Redesigning a three-helix minibinder against a bacterial glutathione transferase

The target is a glutathione transferase from an unclassified member of the Alteromonadaceae, and the binder is a minibinder of 64 residues. Both chains are numbered from the first residue shown.

Target sequence: MKHLNLYGFAGSTYLRTVEMVCLHKNIKYSLKPLEFRTQSHRALHPFLRMPIMEHEGFVLFESLAICSYLEDMEPAVKMLPTSAKEKAISIQWISAFIDYLAPVLIKGKPQEASQSWPERTGEYLKILDQNLARHPFMAGAQPGLADLYLSPAIDYALGGQGFDDLLAQNPHLLAWWQKASACSRFEQTQVA

Starting binder sequence: SEKRRHRLSRIIQFYRLQRMKSGEPDAQEIFERRKEAAKKMTEEELAELYKKIEPEFEELLDLI

Predicted structure:
């Protein structure tokens, strides 16, 4: 099988999601640098973002599209459940992560002018904690792609002041984090 | 103060993103030096620094 290329800089959250999918599936890849906001960047990604995948001339952007491709390319180790309901729950959490959680956890954006970052973040962590009180992983009894989206974002947020206190208030999420961060494939994508 | 801690946290995250993007051999040393220097700044110095870095910080956050 030909080598997979991923473009971006080490430690970027959505890039780590794709890297962990590769590591779990035993897909070999090279991480390539990207000259940001150049003509060559736009040729690979029309919205000038990362990560970007290239596989035997097939160029693909958006982490979810890339993960979907990898799921079909190497089906022996699945990151998504096969049943209709379980897969739908996985996609529900991935979609909610991209649309709602990532802006707060990664970008630190105030979503509403009347609400501080700790207040909004605390609300969202409570939602995650309540979900993880019902089962040990984001979409159920087994770890999957939704967990691989969340763990890099939690890691990034822990680099900021005060997030550790918010996380500690959420015992099921904290327990989940302790398991996720102890995984060797998570550690392999970490940067200082 | 709370405001000082928040600004410092955001500035350190900015330096971390610069380090991650850089790829240069000395990127870690530069990050650590800038982080330690920022920890010693007053609230007023941090506010002024944050104002200067904010445009680039927003651009970096759009990439990740």
């Amino acid at each position: 099988m030909k080598h997979l290329n991923l473009y971006g800089f080490a430690g970027s959250t959505y890039l780590r999601t794709v890297e962990m999918v590769c590591l779990h599936k035993n897909i070999k890849y090279s991480l390539k640098p990207l000259e940001f906001r150049t003509q060559s960047h736009r040729a690979l990604h029309p919205f000038l973002r990362m990560p970007i995948m290239e596989h035997e001339g097939f160029v693909l952007f958006e982490s979810l599209a890339i993960c979907s491709y990898l799921e079909d390319m190497e089906p022996a180790v699945k990151m998504l459940p096969t049943s209709a309901k379980e897969k739908a729950i996985s996609i529900q959490w991935i979609s909610a992560f991209i649309d709602y959680l990532a802006p707060v956890l990664i970008k630190g954006k105030p979503q509403e002018a009347s609400q501080s970052w700790p207040e909004r973040t605390g609300e969202y962590l409570k939602i995650l904690d309540q979900n993880l009180a019902r089962h040990p992983f984001m979409a159920g009894a087994q770890p999957g792609l939704a967990d691989l989206y969340l763990s890099p974002a939690i890691d990034y947020a822990l680099g900021g002041q005060g997030f550790d206190d918010l996380l500690a208030q959420n015992p099921h999420l904290l327990a989940w984090w302790q398991k996720a961060s102890a995984c060797s494939r998570f550690e392999q994508t970490q940067v200082a | 103060s709370e405001k000082r801690r928040h600004r410092l946290s955001r500035i350190i995250q900015f330096y971390r993103l610069q380090r991650m993007k850089s790829g240069e051999p000395d990127a870690q040393e530069i990050f650590e030096r800038r982080k330690e220097a920022a920890k010693k700044m007053t609230e007023e110095e941090l506010a002024e620094l944050y104002k200067k870095i904010e445009p680039e910080f927003e651009e970096l956050l759009d990439l990740i």

Everything said here about structure and binding comes from computer prediction; none of it has been measured in a laboratory.

The starting design is modelled as three helices, with helix 1 doing much of the touching. Along it, Ser9, Gln13 and Leu17 face the target's Tyr156 and the Gly159 to Gln161 stretch, while Met20 and Lys21 reach the target's Phe9. The end of helix 3 covers a second patch: the binder's Leu61 and Asp62 meet Ile106, Lys107 and Arg49 of the target, and Leu63 lies on Phe36. Each round below changes one or more binder residues and compares the result with the running best.

In round 1, it is H6Y that is being evaluated, and the resulting binder is predicted to be a tighter binder of the target than the starting design. Residue 6 is near the start of helix 1. His6 has no steady contact with the target, whereas Tyr6 lies against Lys109, Pro110 and Trp117 and its side chain hydrogen bonds to the backbone of Lys109. The larger aromatic ring probably helps by covering more of this surface. H6Y is carried forward.

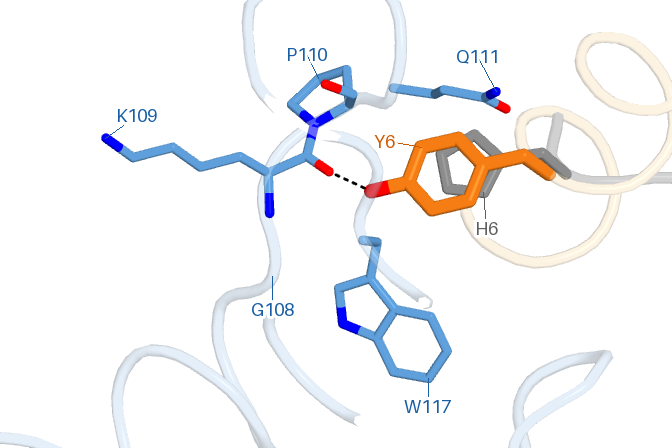
Close-up of H6Y, with the old side chain gray, the new one orange and target residues blue, including Lys109, Pro110 and Trp117. The close-ups each come from a single predicted structure, whose polar contacts are dashed; the description keeps to bonds found in a majority of the models.

Round 2 brings three mutations in helix 1. On this prediction, R5L, S9N and Q13L together would make binding stronger. Arg5 only grazes the target's Gln161; Leu5 rests on both Trp117 and Gln161. Asn9 keeps the side-chain hydrogen bond that Ser9 makes to the backbone of Gln161, and adds contact with Trp117. Leu13 gives up Gln13's hydrogen bond to the backbone of Tyr156 but stays against Tyr156 and Gly160. Extra nonpolar contact may be the gain, though this round cannot divide the credit. All three are carried forward.

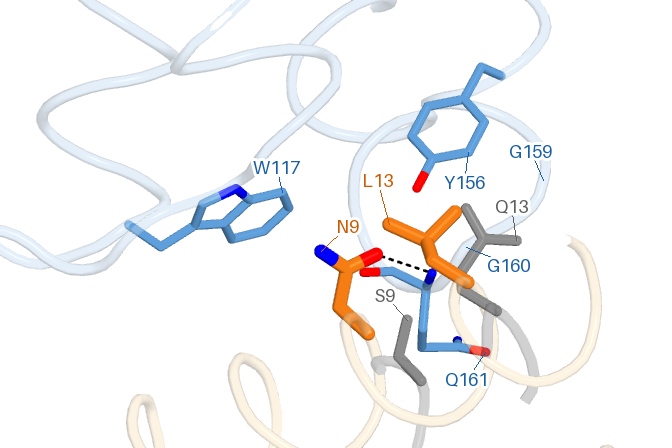
Close-up of S9N and Q13L, with Trp117, Tyr156, Gly159, Gly160 and Gln161 of the target.

Round 3 moves to helix 3. The binder with F57D is predicted to underperform the running best by a wide margin. Phe57 has only light contact with the target's Tyr156, so little is lost there directly, and the model cannot place the Asp57 variant with confidence. One possible reading is that Phe57 matters more to the binder's own packing, where a charge would be unwelcome. The mutation is dropped.

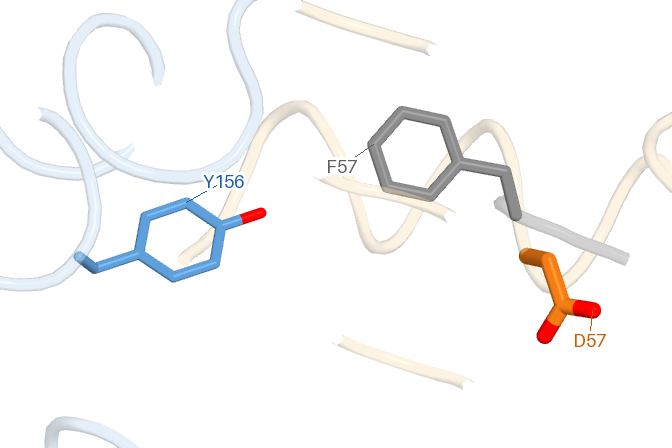
Close-up of F57D, with the variant laid onto the earlier design's pose beside Tyr156 of the target.

Round 4 returns to residue 5. The predicted affinity of the L5E variant, set against the running best, comes out far behind. Leu5 sits against Trp117 and Gln161; Glu5 keeps only a faint contact with Gln161, and the neighboring Asn9 also leaves Trp117. A charged side chain is probably a poor substitute for a nonpolar one beside a tryptophan ring. Leu5 stays.

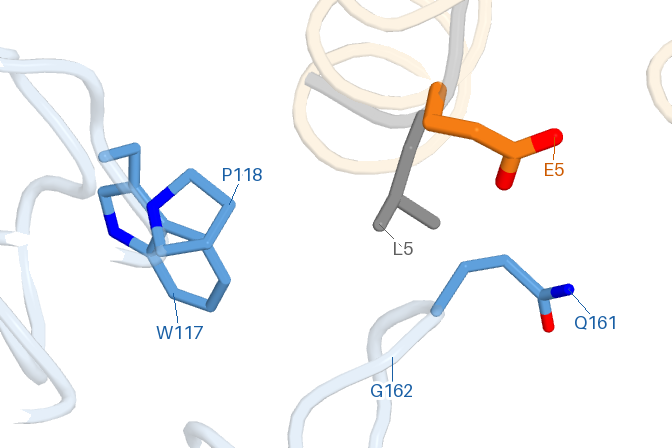
Close-up of L5E, with Trp117, Pro118, Gln161 and Gly162 of the target.

In round 5, L5G, Y6T and K21E are worth a look together, because the trio is predicted to impair binding to the target severely. Before the change, Leu5 touches Trp117 and Gln161, Tyr6 touches Trp117, and Lys21 lies along Phe9 and Phe36. Afterward the complex has no reliable modelled position, so there are no new contacts to read. Two of the mutations shrink side chains and the third reverses a charge, but the blame cannot be shared out. None is kept.

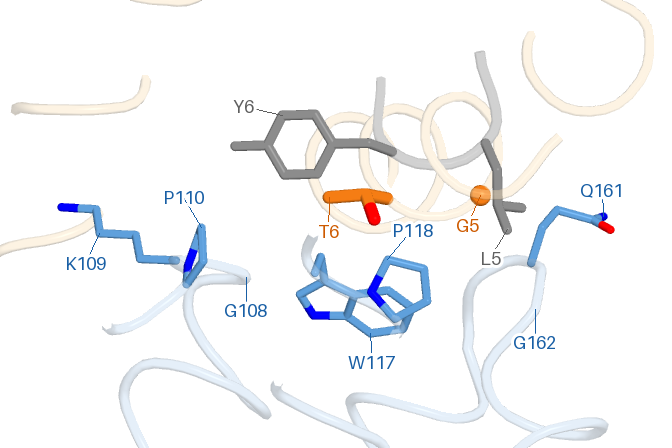
Close-up of L5G and Y6T, with Lys109, Pro110, Trp117 and Gln161 among the target residues.

In round 6, it is L63Q that is being evaluated, and the resulting binder is predicted to be about as tight a binder of the target as the running best. Near the end of helix 3, Leu63 touches Phe36 and Arg37 and shares a backbone-to-backbone hydrogen bond with Met50. Gln63 loses that bond and Arg37 but touches Phe9 as well as Phe36. Gains and losses may simply offset each other. With no clear advantage, Leu63 remains in the running best.

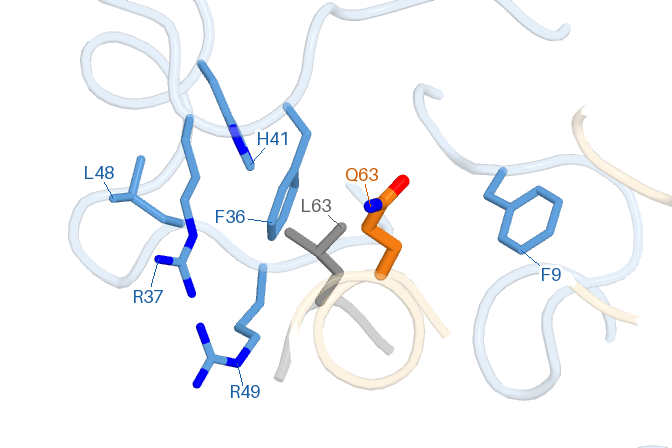
Close-up of L63Q, with Phe9, Phe36, Arg37, His41, Leu48 and Arg49 of the target.

Round 7 tests the middle of helix 1. On this prediction, R16M would make binding weaker. Arg16 rests on Gly159 and its side chain hydrogen bonds to the backbone of Val191. Met16 touches Tyr156 and Gly159 but cannot make that hydrogen bond, which is a likely part of the cost. Arg16 stays.

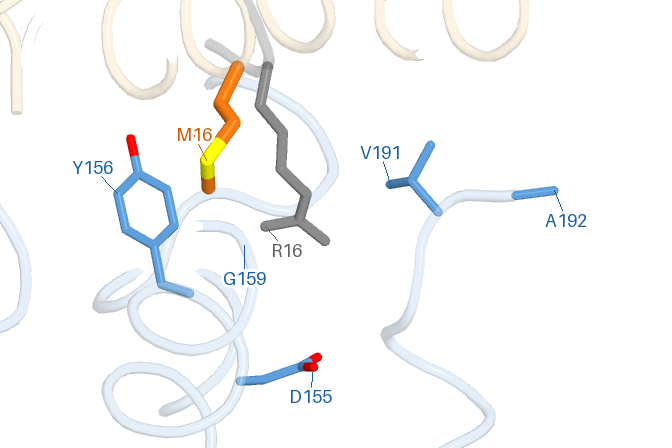
Close-up of R16M, with Asp155, Tyr156, Gly159, Val191 and Ala192 of the target.

Round 8 puts serine back at position 9. The binder with N9S is predicted to underperform the running best. Ser9 still hydrogen bonds to the backbone of Gln161, and it touches Gly160, but it no longer reaches Trp117. The smaller side chain probably covers too little here. This isolates one piece of round 2: with the other changes in place, asparagine is preferred to serine. Asn9 stays.

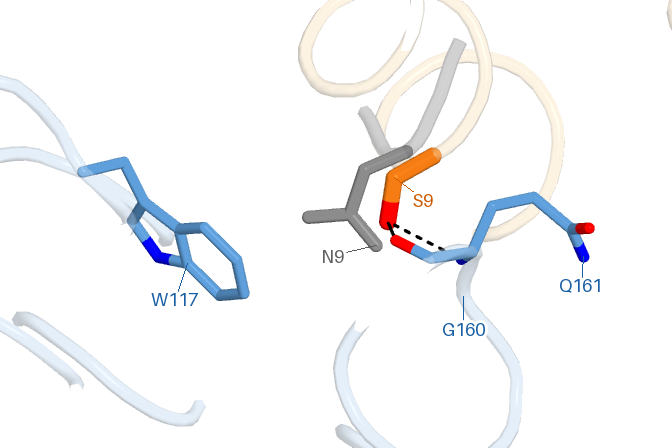
Close-up of N9S, with Trp117, Gly160 and Gln161 of the target.

Round 9 reverses a charge at the start of helix 1. The predicted affinity of the E2R variant, set against the running best, comes out far behind. Glu2 hydrogen bonds to Ser116. Arg2 lies against Ser116 and even forms a salt bridge with the target's Glu119, which ought to be attractive. The local contacts therefore do not explain the result, and a modelled salt bridge is no guarantee of better predicted binding. Glu2 stays.

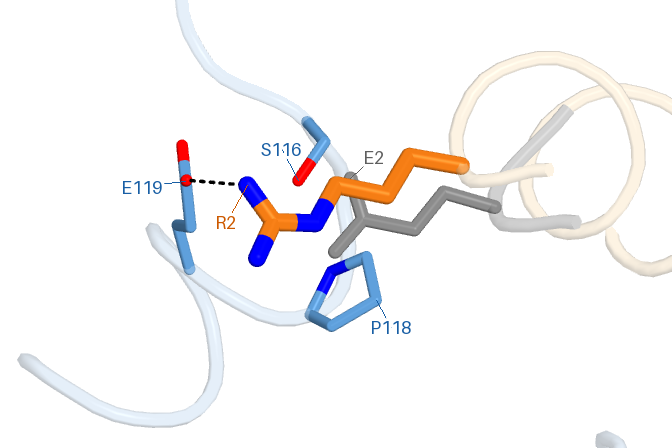
Close-up of E2R, with Ser116, Pro118 and Glu119 of the target.

In round 10, E59D is worth a look, because it is predicted to impair binding to the target. In helix 3, the backbone of Glu59 hydrogen bonds to Arg37. Asp59 keeps this and adds a salt bridge to the same arginine, so again the contacts do not account for the loss. The charge is unchanged; only the side chain is shorter. Glu59 stays.

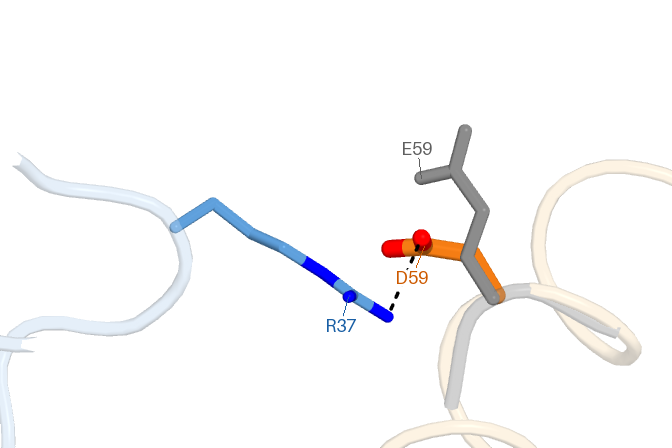
Close-up of E59D, with Arg37 of the target.

In round 11, it is L13Q that is being evaluated, and the resulting binder is predicted to be a much looser binder of the target than the running best. Leu13 touches Tyr156 and Gly160; Gln13 keeps only Tyr156. A polar side chain probably suits this close, largely nonpolar contact less well. Like round 8, this tests a piece of round 2 by reversal, and it supports leucine at position 13. Leu13 stays.

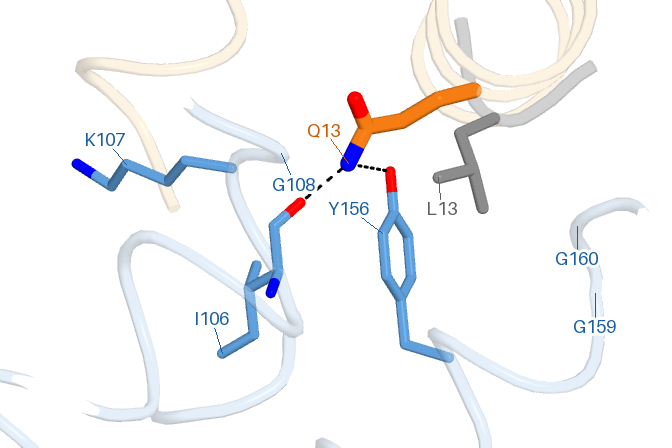
Close-up of L13Q, with Ile106, Lys107, Tyr156, Gly159 and Gly160 among the target residues.

Round 12 combines L8I and R10M in helix 1 with F57L in helix 3. On this prediction, the three together would make binding much weaker. Ile8 has a fainter hold on Gln161 than Leu8 does. Met10 rests on Gly108 but loses the hydrogen bonds that Arg10's side chain makes to the backbone of Lys107 and Gly108. Leu57 has no steady contact. The lost hydrogen bonds may matter, but the mutations are not separated. None is kept.

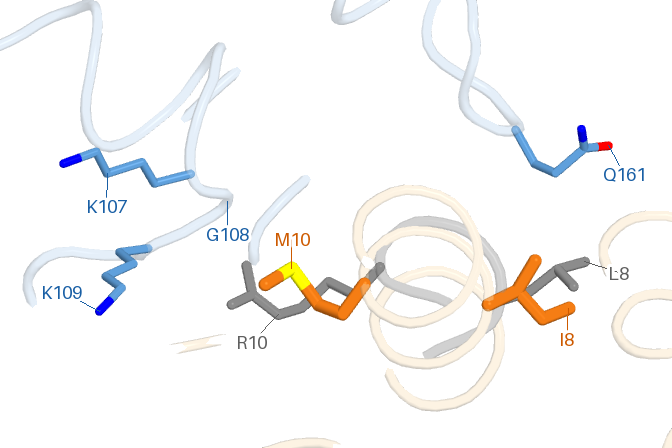
Close-up of L8I and R10M, with Lys107, Gly108, Lys109 and Gln161 of the target.

Round 13 changes only the shape of a nonpolar side chain in helix 3. The binder with L61I is predicted to underperform the running best. Leu61 touches Lys107, and its backbone hydrogen bonds to that residue. Ile61 spreads over Ile106, Lys107 and Tyr156, yet the backbone hydrogen bond is gone. That loss may contribute, though the broader contact points the other way. Leu61 stays.

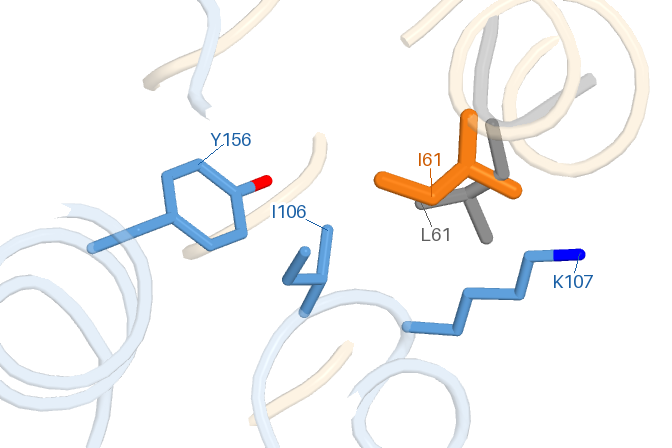
Close-up of L61I, with Ile106, Lys107 and Tyr156 of the target.

Round 14 joins R16W, E59D and L61F. The predicted affinity of this triple variant, set against the running best, comes out far behind. The original residues meet Gly159 and Val191, Arg37, and Lys107 respectively; the variant has no dependable modelled pose. Two bulky aromatic rings may be hard to fit, but E59D was already unfavorable alone, and the shares remain unknown. None is kept.

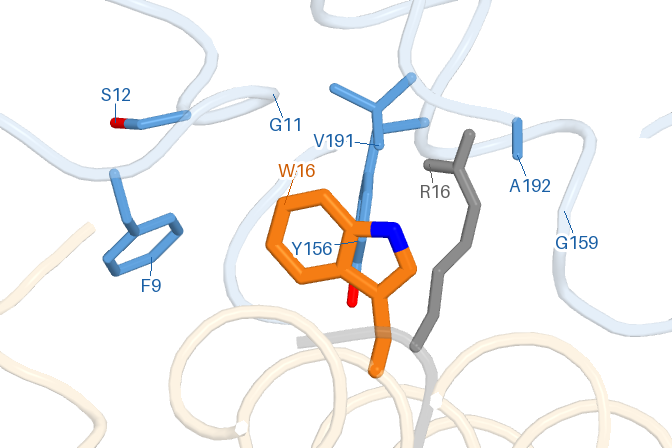
Close-up of R16W, with Phe9, Tyr156, Gly159, Val191 and Ala192 among the target residues.

In round 15, R19A is worth a look, because it is predicted to improve binding to the target by a large margin. Arg19, late in helix 1, makes only slight contact with Val191 and Ala192, and Ala19 makes no steady contact at all. Elsewhere, Tyr6 shifts from Trp117 to Lys109, and Arg10 also comes to lie on Lys109, despite their like charges. These contacts do not explain so large a gain; perhaps a long charged side chain was simply doing little useful work here. R19A is carried forward.

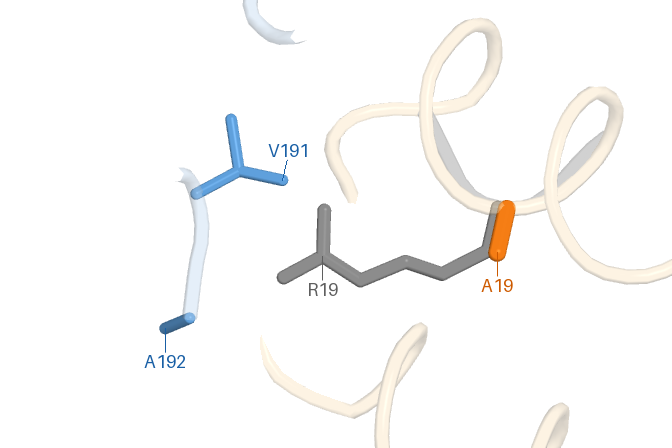
Close-up of R19A, with Val191 and Ala192 of the target.

In round 16, it is Y6R that is being evaluated, and the resulting binder is predicted to be a much looser binder of the target than the running best. Tyr6 lies on Lys109; Arg6 leaves it for Gln111. Replacing an aromatic ring with a positive charge near a lysine is probably unfavorable. Tyr6 stays.

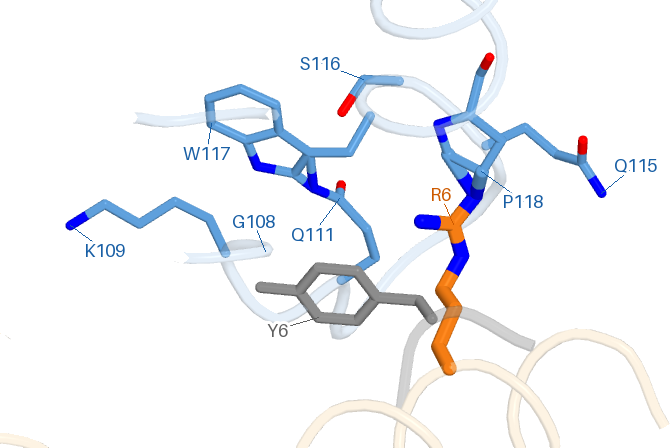
Close-up of Y6R, with Lys109, Gln111, Trp117 and Pro118 among the target residues.

Round 17 tries a large aromatic at position 13. On this prediction, L13Y would make binding much weaker. Tyr13 touches more of the target, from Leu105 to Gly108 as well as Tyr156, and its side chain hydrogen bonds to the backbone of Leu105. But it loses Gly160 and the backbone hydrogen bond that Leu13 makes to Tyr156. The added bulk probably disturbs a close fit. Leu13 stays.

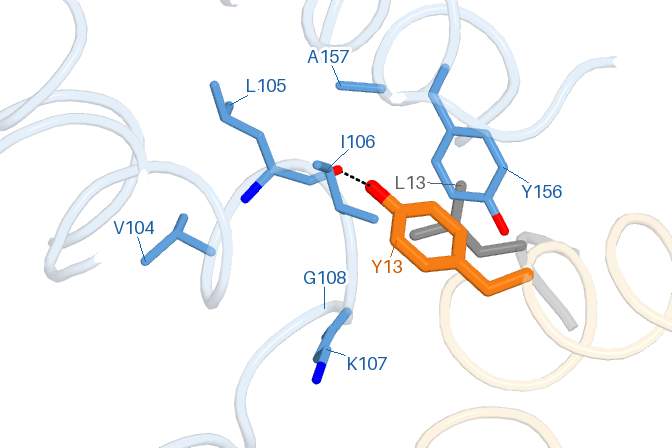
Close-up of L13Y, with Leu105, Ile106, Lys107, Gly108 and Tyr156 among the target residues.

Round 18 combines L5V and I12L in helix 1 with D62W in helix 3. The binder with all three is predicted to underperform the running best by a wide margin. Leu5 covers Trp117 and Gln161, Ile12 touches Gly160, and the backbone of Asp62 hydrogen bonds to Arg49. The variant cannot be positioned confidently. Tryptophan is the most drastic change in size, but nothing here isolates its effect. None is kept.

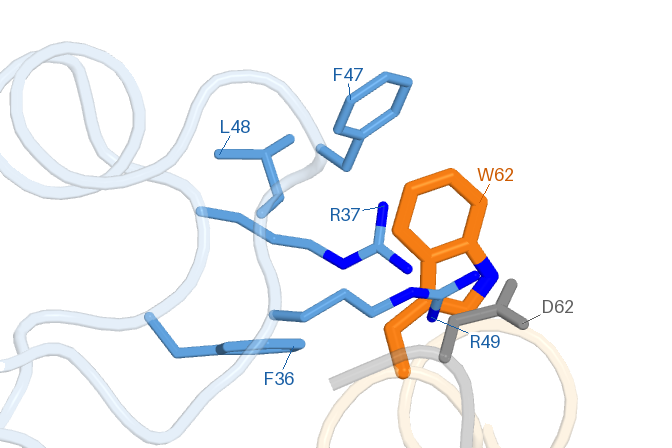
Close-up of D62W, with Phe36, Arg37, Phe47, Leu48 and Arg49 of the target.

The overall best is therefore the design from round 15, carrying R5L, H6Y, S9N, Q13L and R19A. It is predicted to bind far more strongly than the starting design.

Final binder sequence: SEKRLYRLNRIILFYRLQAMKSGEPDAQEIFERRKEAAKKMTEEELAELYKKIEPEFEELLDLI

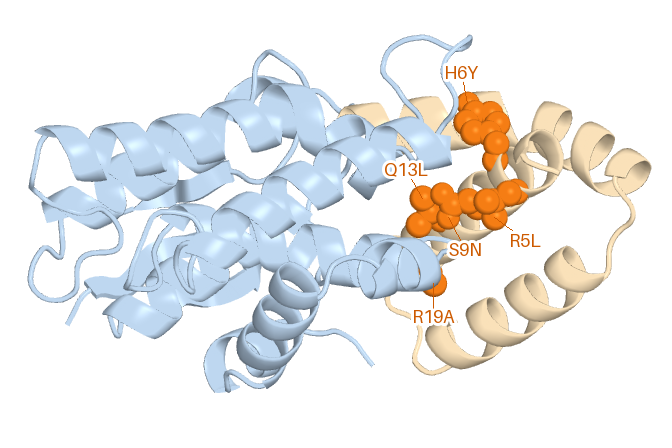
The whole final complex, with the target pale blue, the binder pale orange and the side chains that differ from the start shown as orange spheres.

Taken together, the predictions favor a helix 1 that meets Trp117, Tyr156 and the Gly159 to Gln161 stretch with well-sized side chains. They favor leucine at 5, tyrosine at 6 beside Lys109, asparagine at 9 and leucine at 13, where both a polar glutamine and a bulky tyrosine do worse. Position 16 favors arginine over methionine, position 2 favors glutamate over arginine, and position 19 favors a small alanine over arginine. In helix 3, the predictions favor Phe57 over aspartate, Glu59 over aspartate and Leu61 over isoleucine, while position 63 tolerates leucine or glutamine. What to avoid is charge at position 5, positive charge at position 6, and the assumption that more contacts or a new salt bridge must help. Doubt remains about positions 8, 10, 12, 21 and 62, which were changed only in combination.